# Tuning an antibody against the strands of the protease Prp

This antibody Fv covers a surface of the ribosomal processing cysteine protease Prp, from the Terrabacteria group, made mostly of β-strands with some adjoining loops. Glutamates and basic residues lie there among tyrosines and aliphatic side chains.

Target sequence: MIEACIRTKRDKIVSYEISGHAESGEYGHDVVCAAVSVLSITTANNIYEMAHIKPVTQMEDGYLYVEIPLSIPEKQGVLAQTLLEAFANSMKAVEKSYGQYITLKFENGGQ

Starting antibody: VH: EVQLVESGGGLVQPGGSLRLSCAASGFTFNIPFMNWVRQAPGKGLEWVSWIGPQGEISYYADSVKGRFTISRDNAKNSLSLQMNSLRDEDTAVYYCARTKRRRRRPYMDVWGQGTTVTVSS VL: DIQMTQSPSSVSASVGDRVTITCRASQGARNNVAWYQQKPGKAPKFLIYARKPKQSGVPSRFSGSGSGTDFTLTISSLQPEDFATYYCLQGNFTGGTFGGGTKVEIK

Predicted complex (target, then binder):
């Protein structure tokens, strides 16, 4: 089972975290793993390349954590939020189509 | 070489405040998530709070929410727990612990020795 | 709100015995558990996450198993240094819950 968590503060996405997306040999699971891996990695790369923000990342086999750094210019922050909202919408669509393989949660990032 | 050292424990009256500190050494402090875990005398372990790498994301056990504040200073390699409105049930040994986030879920791999907080009239 | 029910609360055993400790998550838990060993007056020590992966320096007699809501820690042949209290932990994206502990005592 792939588990994904998107965290918000003040109605903005501040981080996303994904685990369990390493291939298992099960066809349906592995198809969803490939989709989630591409979406999550390309979103982080686009935040870097397009919004000129280097996200705080931790990556291991079957694990990815991405967090928006503190103290970013407002204009770049707006673009980063657009990319993150697109990611969240894409992940909702993956869960809707493949809910037996993935659980997506939205959590408050704290106080 | 990897070490976590807690300090700031002591005796305090109910309703009082204390600030715990945890000094980290032997690793890159701004990478892992950090935790406070407590253990009341003769009781089991209770997770209290954790904080993300940048100090922006934090969570608390319901029993301490609104009274305790976790924070970190990555420039000083320190973790803190501000404890306000202390109660008798907050009496415990408080441990600082480092979390690794892995494919198989987070776990606390390095622990400090603990610092004792006693809340008593 | 996940609760962890750990059993037994204590076990009295002899050197060489097989000891099995169980943790049950209240429901809906999909994550494996971490297991910790704690000796009196000491901080907890990480033993095992899930079934197989072990911290370097953890004896092979310790093994974990289980899935869904039921998890076990097995000590295949109890040694004198294994008399301690054992805790399971299940973490999620917003926190963690320890089991109540199992004290392994010399018979």
């Amino acid at each position: 089972m792939i588990e994904a968590c998107i965290r918000t503060k003040r109605d903005k996405i501040v981080s996303y975290e994904i685990s369990g997306h390493a291939e298992s040999g099960e066809y349906g699971h592995d198809v969803v793993c490939a989709a989630v891996s591409v979406l999550s990695i390309t979103t982080a790369n686009n935040i870097y390349e397009m919004a000129h923000i280097k996200p705080v990342t931790q990556m291991e086999d079957g694990y990815l954590y991405v967090e928006i750094p503190l103290s970013i210019p407002e204009k770049q922050g707006v673009l980063a939020q657009t990319l993150l909202e697109a990611f969240a919408n894409s992940m909702k669509a993956v869960e809707k189509s493949y809910g037996q393989y993935i659980t997506l949660k939205f959590e408050n990032g704290g106080q | 070489e990897v070490q976590l050292v807690e300090s700031g424990g002591g005796l305090v009256q109910p309703g009082g405040s204390l600030r715990l500190s945890c000094a980290a050494s032997g690793f890159t402090f701004n990478i892992p998530f950090m935790n406070w875990v407590r253990q009341a005398p003769g009781k089991g372990l209770e997770w209290v709070s954790w904080i993300g790498p940048q100090g922006e994301i934090s969570y608390y056990a319901d029993s301490v929410k609104g009274r305790f504040t976790i924070s970190r200073d990555n420039a000083k390699n320190s973790l803190s727990l501000q404890m306000n409105s202390l109660r008798d049930e907050d009496t415990a040994v408080y441990y600082c612990a480092r979390t690794k986030r892995r494919r198989r879920r987070p776990y606390m791999d390095v622990w400090g020795q603990g610092t004792t907080v006693t809340v008593s009239s | 709100d996940i609760q962890m029910t750990q059993s037994p609360s204590s076990v009295s055993a002899s050197v060489g015995d097989r000891v099995t400790i169980t943790c049950r998550a209240s429901q809906g838990a999909r994550n494996n558990v971490a297991w910790y060993q704690q000796k009196p007056g000491k901080a907890p020590k990480f033993l095992i996450y899930a079934r197989k992966p072990k911290q370097s320096g953890v004896p092979s007699r310790f093994s974990g198993s289980g899935s869904g809501t039921d998890f076990t820690l097995t000590i295949s042949s109890l040694q004198p240094e294994d008399f301690a209290t054992y805790y399971c932990l299940q973490g999620n994206f917003t926190g963690g819950t320890f089991g109540g502990g199992t004290k392994v005592e010399i018979k």

HC and LC mark the antibody's heavy and light chains, each numbered sequentially rather than by an antibody scheme. At the start, HC CDR-H2 meets target R7, K9, Y65 and E67, while LC CDR-L3 covers the target's first strand. Every structure and effect here is predicted, and none has been measured. Each mutant is built on and compared with the current lead, initially the starting antibody.

## 1. HC P53L

HC P53L, in CDR-H2, is predicted to strengthen binding. Leucine rests against target Y65, as proline did. Elsewhere, HC R104 gains contact with target S19 and G20, while HC I57 leaves target E67. Removing proline's backbone constraint may let the interface settle differently. This mutant becomes the current lead.

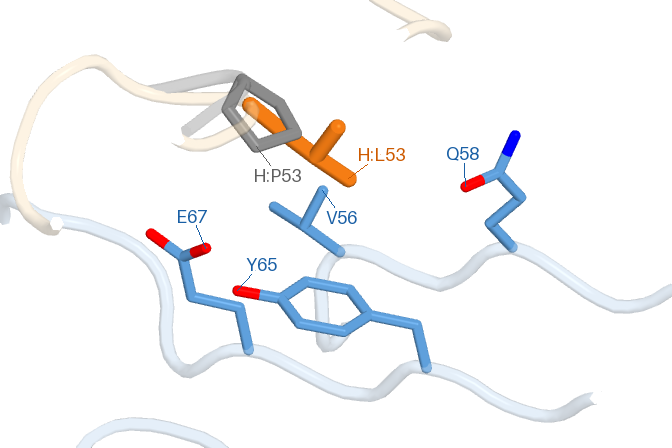
HC P53L, with the old side chain gray, the new one orange, and target V56, Q58, Y65 and E67 blue. Dashes in these pictures mark polar contacts in a single prediction; the text counts only contacts that most of the models share.

## 2. HC Q54E

With HC Q54E in CDR-H2, predicted affinity falls sharply. Glutamine touches target V56 and L70 and hydrogen-bonds to target E67 and the I68 backbone. The mutant cannot be placed reliably, but glutamate lacks the amide's donor hydrogens and would probably repel E67.

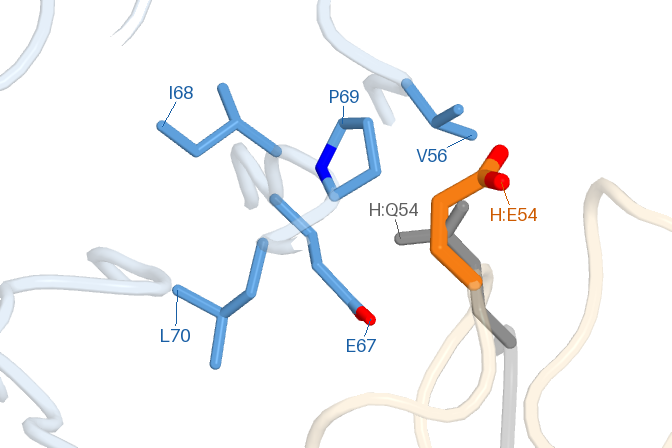
HC Q54E beside target V56, E67, I68 and L70.

## 3. HC I31L and HC Y59F

Pairing HC I31L in CDR-H1 with HC Y59F in CDR-H2 is predicted to be very damaging. HC L31 gains a backbone hydrogen bond to target Q58. Phenylalanine stays against target R7 and N108 but, lacking a hydroxyl, loses the hydrogen bonds to both. HC Q54 also loses its side-chain bonds to target E67 and I68. Either mutation could be responsible.

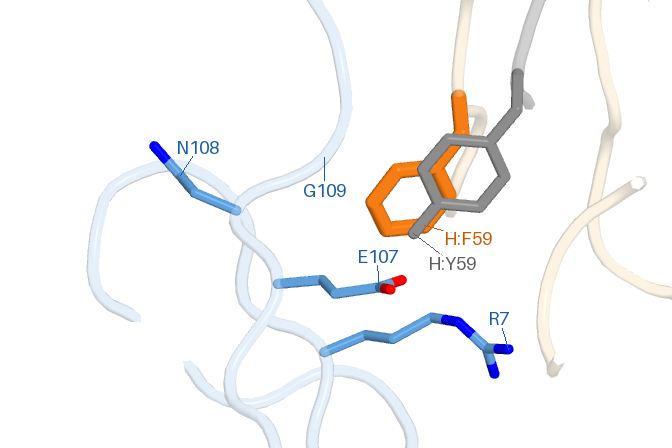
HC Y59F among target R7, E107, N108 and G109.

## 4. HC G52S

HC G52S, in CDR-H2, is predicted to weaken binding greatly. Glycine has no lasting target contact, whereas serine hydrogen-bonds to target E67. However, HC Q54 trades its side-chain bonds to target E67 and I68 for a backbone bond to E67. A new hydrogen bond may cost more than it brings if it displaces others.

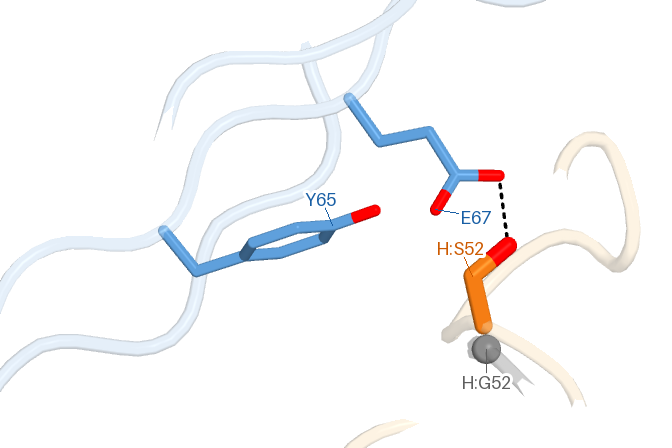
HC G52S near target Y65 and E67.

## 5. HC I57V

Predicted affinity is much lower with HC I57V in CDR-H2. Isoleucine touches target R7, V14 and G109; valine, one carbon shorter, no longer reaches V14. The salt bridge from HC E56 to target R10 also disappears. The extra carbon seems to supply useful hydrophobic contact.

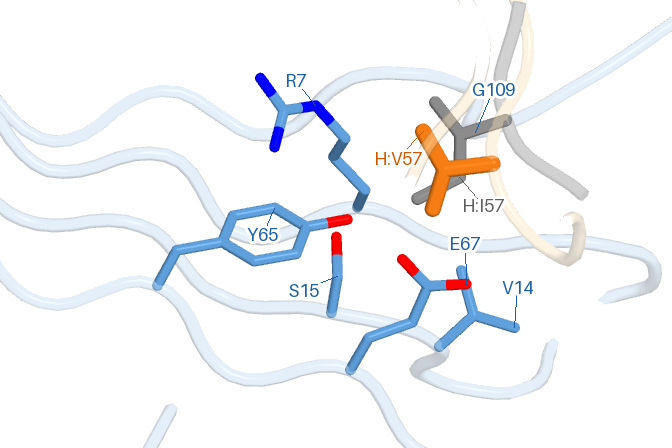
HC I57V with target R7, V14 and G109.

## 6. HC Q54E and HC R104E

Together, HC Q54E and the CDR-H3 mutation HC R104E are predicted to be very harmful. In the current lead, the arginine bonds to the target M1 backbone and lies against target E3, S19 and G20. No dependable pose emerges for the mutant. Both new charges could be repelled by target glutamates, though HC Q54E alone already carries a large predicted penalty.

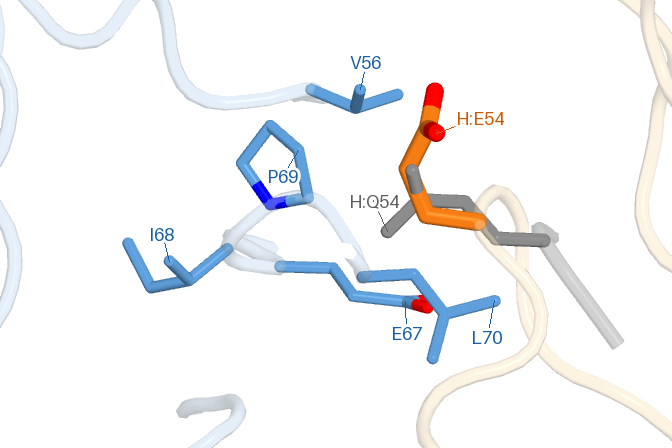
HC Q54E near target V56 and E67 through L70.

## 7. HC I57V and HC M108L

Combining HC I57V with HC M108L in CDR-H3 makes predicted affinity fall steeply. Valine again misses target V14, and neither methionine nor leucine at HC 108 consistently meets the target. A new backbone bond from HC R102 to target E60 evidently does not compensate.

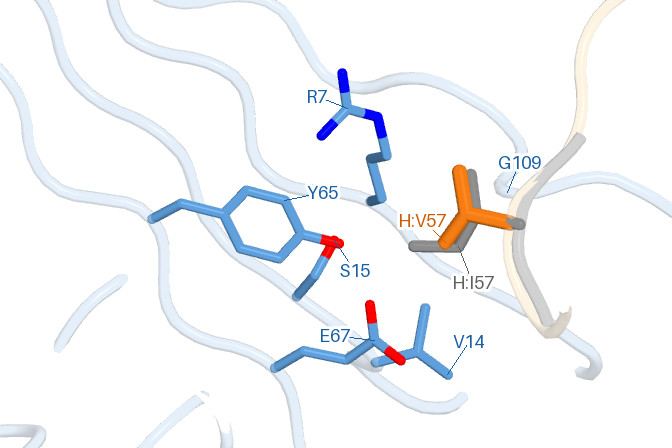
HC I57V beside target R7, V14 and G109.

## 8. LC F93L

LC F93L, in CDR-L3, is predicted to be severely damaging. Phenylalanine lies across target E3, A4, C5 and E17, and its backbone bonds to target R7. The mutant's placement is uncertain, so its contacts are unknown, but leucine plausibly cannot cover the strands as a flat ring does.

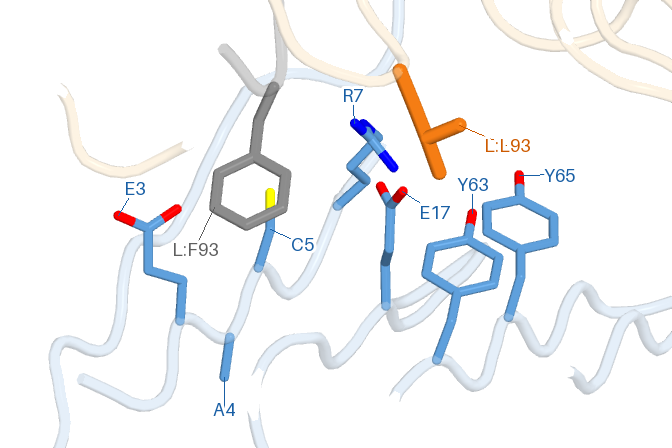
LC F93L laid onto the earlier design's pose, with target E3, A4, C5, R7 and E17.

## 9. HC E56Q and HC R103G

With HC E56Q in CDR-H2 and HC R103G in CDR-H3, predicted affinity rises. HC 56 gives up salt bridges to target K9 and R10, keeps its backbone bond to K9, and gains hydrogen bonds to target E67 and the I68 backbone. Glycine forfeits the arginine's salt bridge to target D61 and only grazes target Y63, while HC R101 loses its links to target E17 and Y63.

A neutral amide may suit the surroundings of target E67 better than an acid, but neither mutation is tested alone. Both join HC P53L in the current lead.

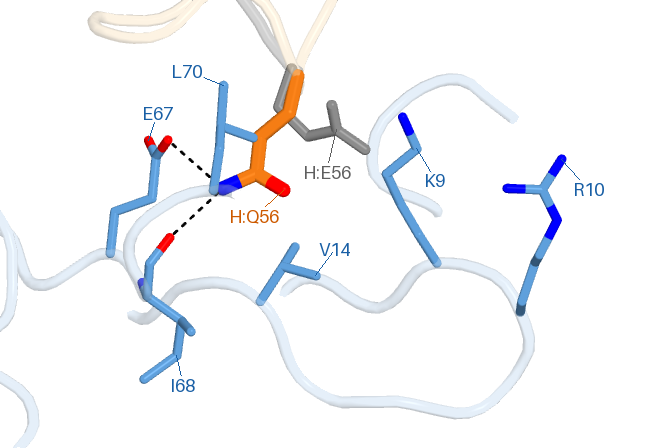
HC E56Q among target K9, R10, E67, I68 and L70.

## 10. HC G52S

On the new lead, HC G52S is predicted to weaken binding greatly. Serine again adds a bond to target E67 that glycine cannot make, while HC Q54 loses its side-chain bonds to target E67 and I68 and its contact with L70. The repetition suggests that even a small side chain here disturbs the loop.

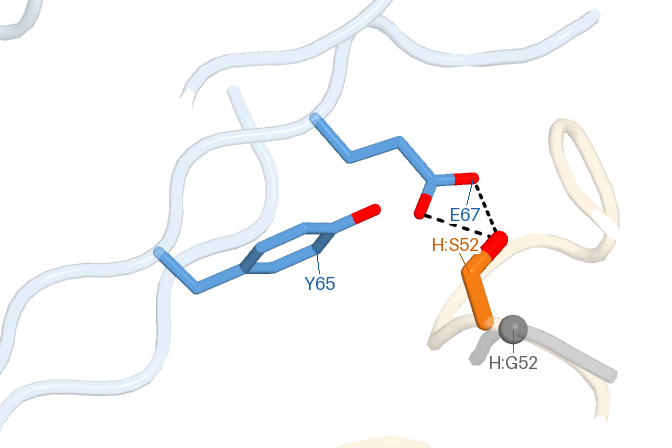
HC G52S beside target Y65 and E67.

## 11. HC F33M and HC I57V

HC F33M in CDR-H1, together with HC I57V, gives far lower predicted affinity. Methionine keeps phenylalanine's contact with target Y65, but valine loses target V14. HC L53 also shifts from target Q58 to V56, and HC Q54 loses side-chain bonds. This pair alone cannot apportion the cost.

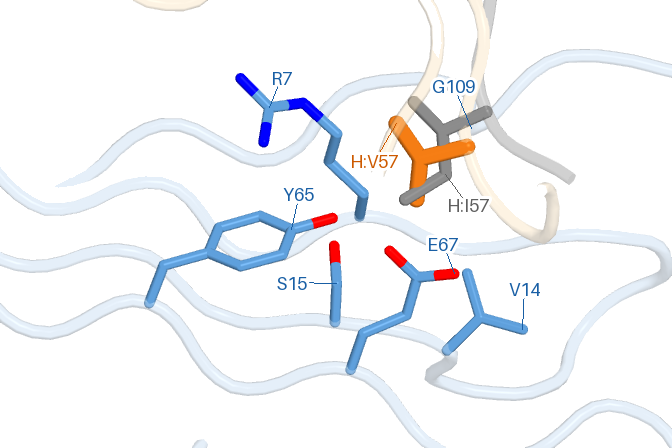
HC I57V near target R7, V14, Y65 and G109.

## 12. HC G55S and LC P53S

HC G55S in CDR-H2 plus LC P53S in CDR-L2 is predicted to be highly harmful. Neither original residue holds a target contact, nor does LC S53. HC S55 gains a backbone bond to target E67, while the HC Q54 side chain lets go of target E67 and I68. Losing glycine's flexibility may reshape CDR-H2, although an LC contribution cannot be excluded.

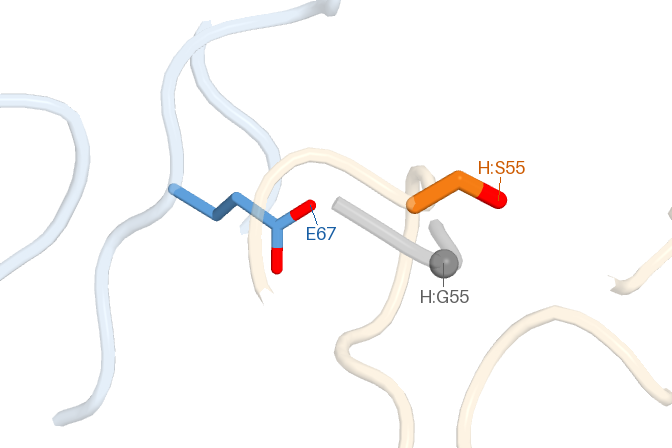
HC G55S next to target E67.

## 13. HC F33M

With HC F33M alone, predicted affinity falls sharply. Both side chains touch target Y65, so that contact does not explain the result. HC L53 again leaves target Q58, and HC Q54 loses its side-chain bonds to target E67 and I68. The rigid ring may support CDR-H2 better than flexible methionine does.

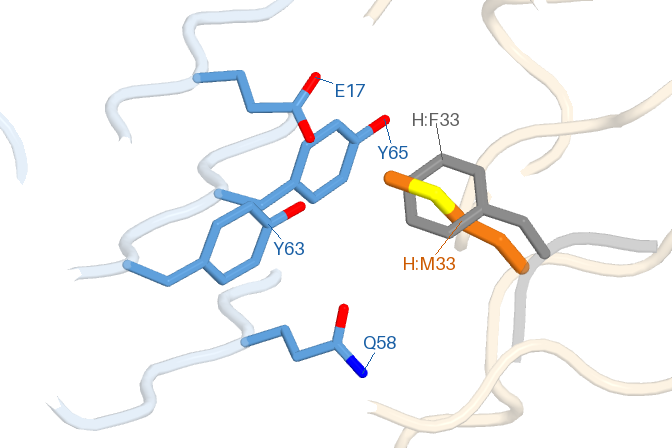
HC F33M with target E17, Q58, Y63 and Y65.

## 14. HC I57V

HC I57V by itself is predicted to be very damaging to this lead. Valine keeps target R7 and G109 but loses V14, and HC Q54 again loses bonds. Every mutant carrying this valine lacks the V14 contact, which supports the idea that reach matters.

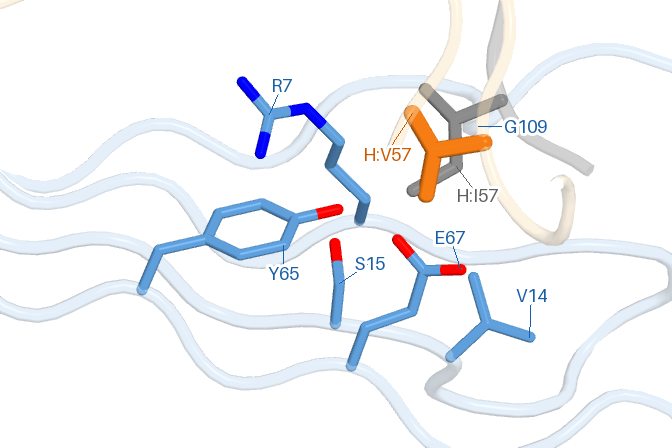
HC I57V among target R7, V14, E67 and G109.

## 15. HC I31K and HC Q54E

Predicted affinity is lower with HC I31K and HC Q54E. Lysine only brushes target T57 and Q58, losing isoleucine's backbone bond to Q58. Glutamate keeps contact with target V56 and bonds to target E67 through its backbone, but glutamine's side-chain bonds are gone. Lysine's charge may partly offset the added acid, though no salt bridge appears to support this.

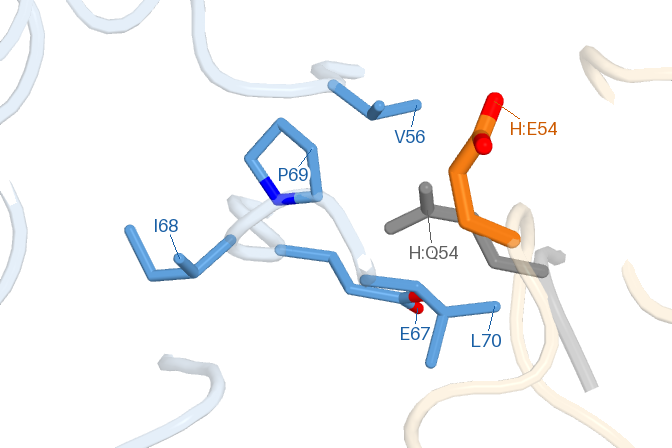
HC Q54E with target V56, E67, I68 and L70.

## 16. HC Q54E

Alone on this lead, HC Q54E is predicted to weaken binding greatly. The side-chain bonds to target E67 and the I68 and L70 backbone vanish, as does the bond from HC Q56 to E67. Lost donors and charge repulsion are the likely causes. The milder fall in mutant 15 suggests that HC I31K softens the penalty.

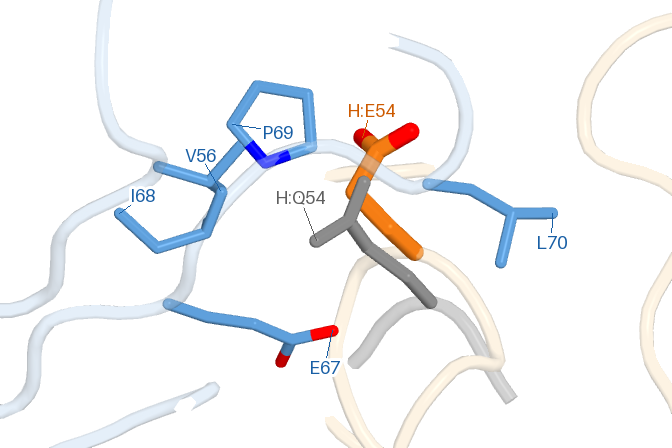
HC Q54E alongside target V56 and E67 through L70.

## What Prp wants from a binder

The best design is mutant 9, carrying HC P53L, E56Q and R103G. Its predicted affinity is higher than the starting antibody's, and its interface is modelled with moderate confidence.

Final antibody: VH: EVQLVESGGGLVQPGGSLRLSCAASGFTFNIPFMNWVRQAPGKGLEWVSWIGLQGQISYYADSVKGRFTISRDNAKNSLSLQMNSLRDEDTAVYYCARTKRRGRRPYMDVWGQGTTVTVSS VL: DIQMTQSPSSVSASVGDRVTITCRASQGARNNVAWYQQKPGKAPKFLIYARKPKQSGVPSRFSGSGSGTDFTLTISSLQPEDFATYYCLQGNFTGGTFGGGTKVEIK

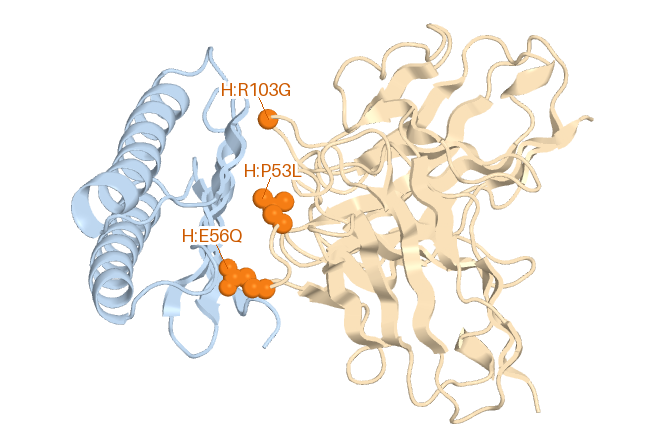
The final complex, with the target pale blue, the antibody pale orange and side chains that differ from the start as orange spheres.

The predictions favor an interface centered on CDR-H2, with neutral amides offering hydrogen bonds to target E67 and the neighboring backbone. The case is strong for HC Q54, and less certain for HC Q56, which arrives together with HC G103. They also favor leucine at HC 53 against target Y65, isoleucine at HC 57 reaching target V14, and aromatic rings at HC 33 and LC 93 over the strands. The HC Y59 hydroxyl near target R7 and the glycine at HC 55 look worth keeping, though neither is changed alone.

The predictions argue against an acid at HC 54, a shorter side chain at HC 57, and replacing HC G52 with serine. More broadly, they disfavor mutations that gain a bond to target E67 at the expense of those made by the HC Q54 side chain.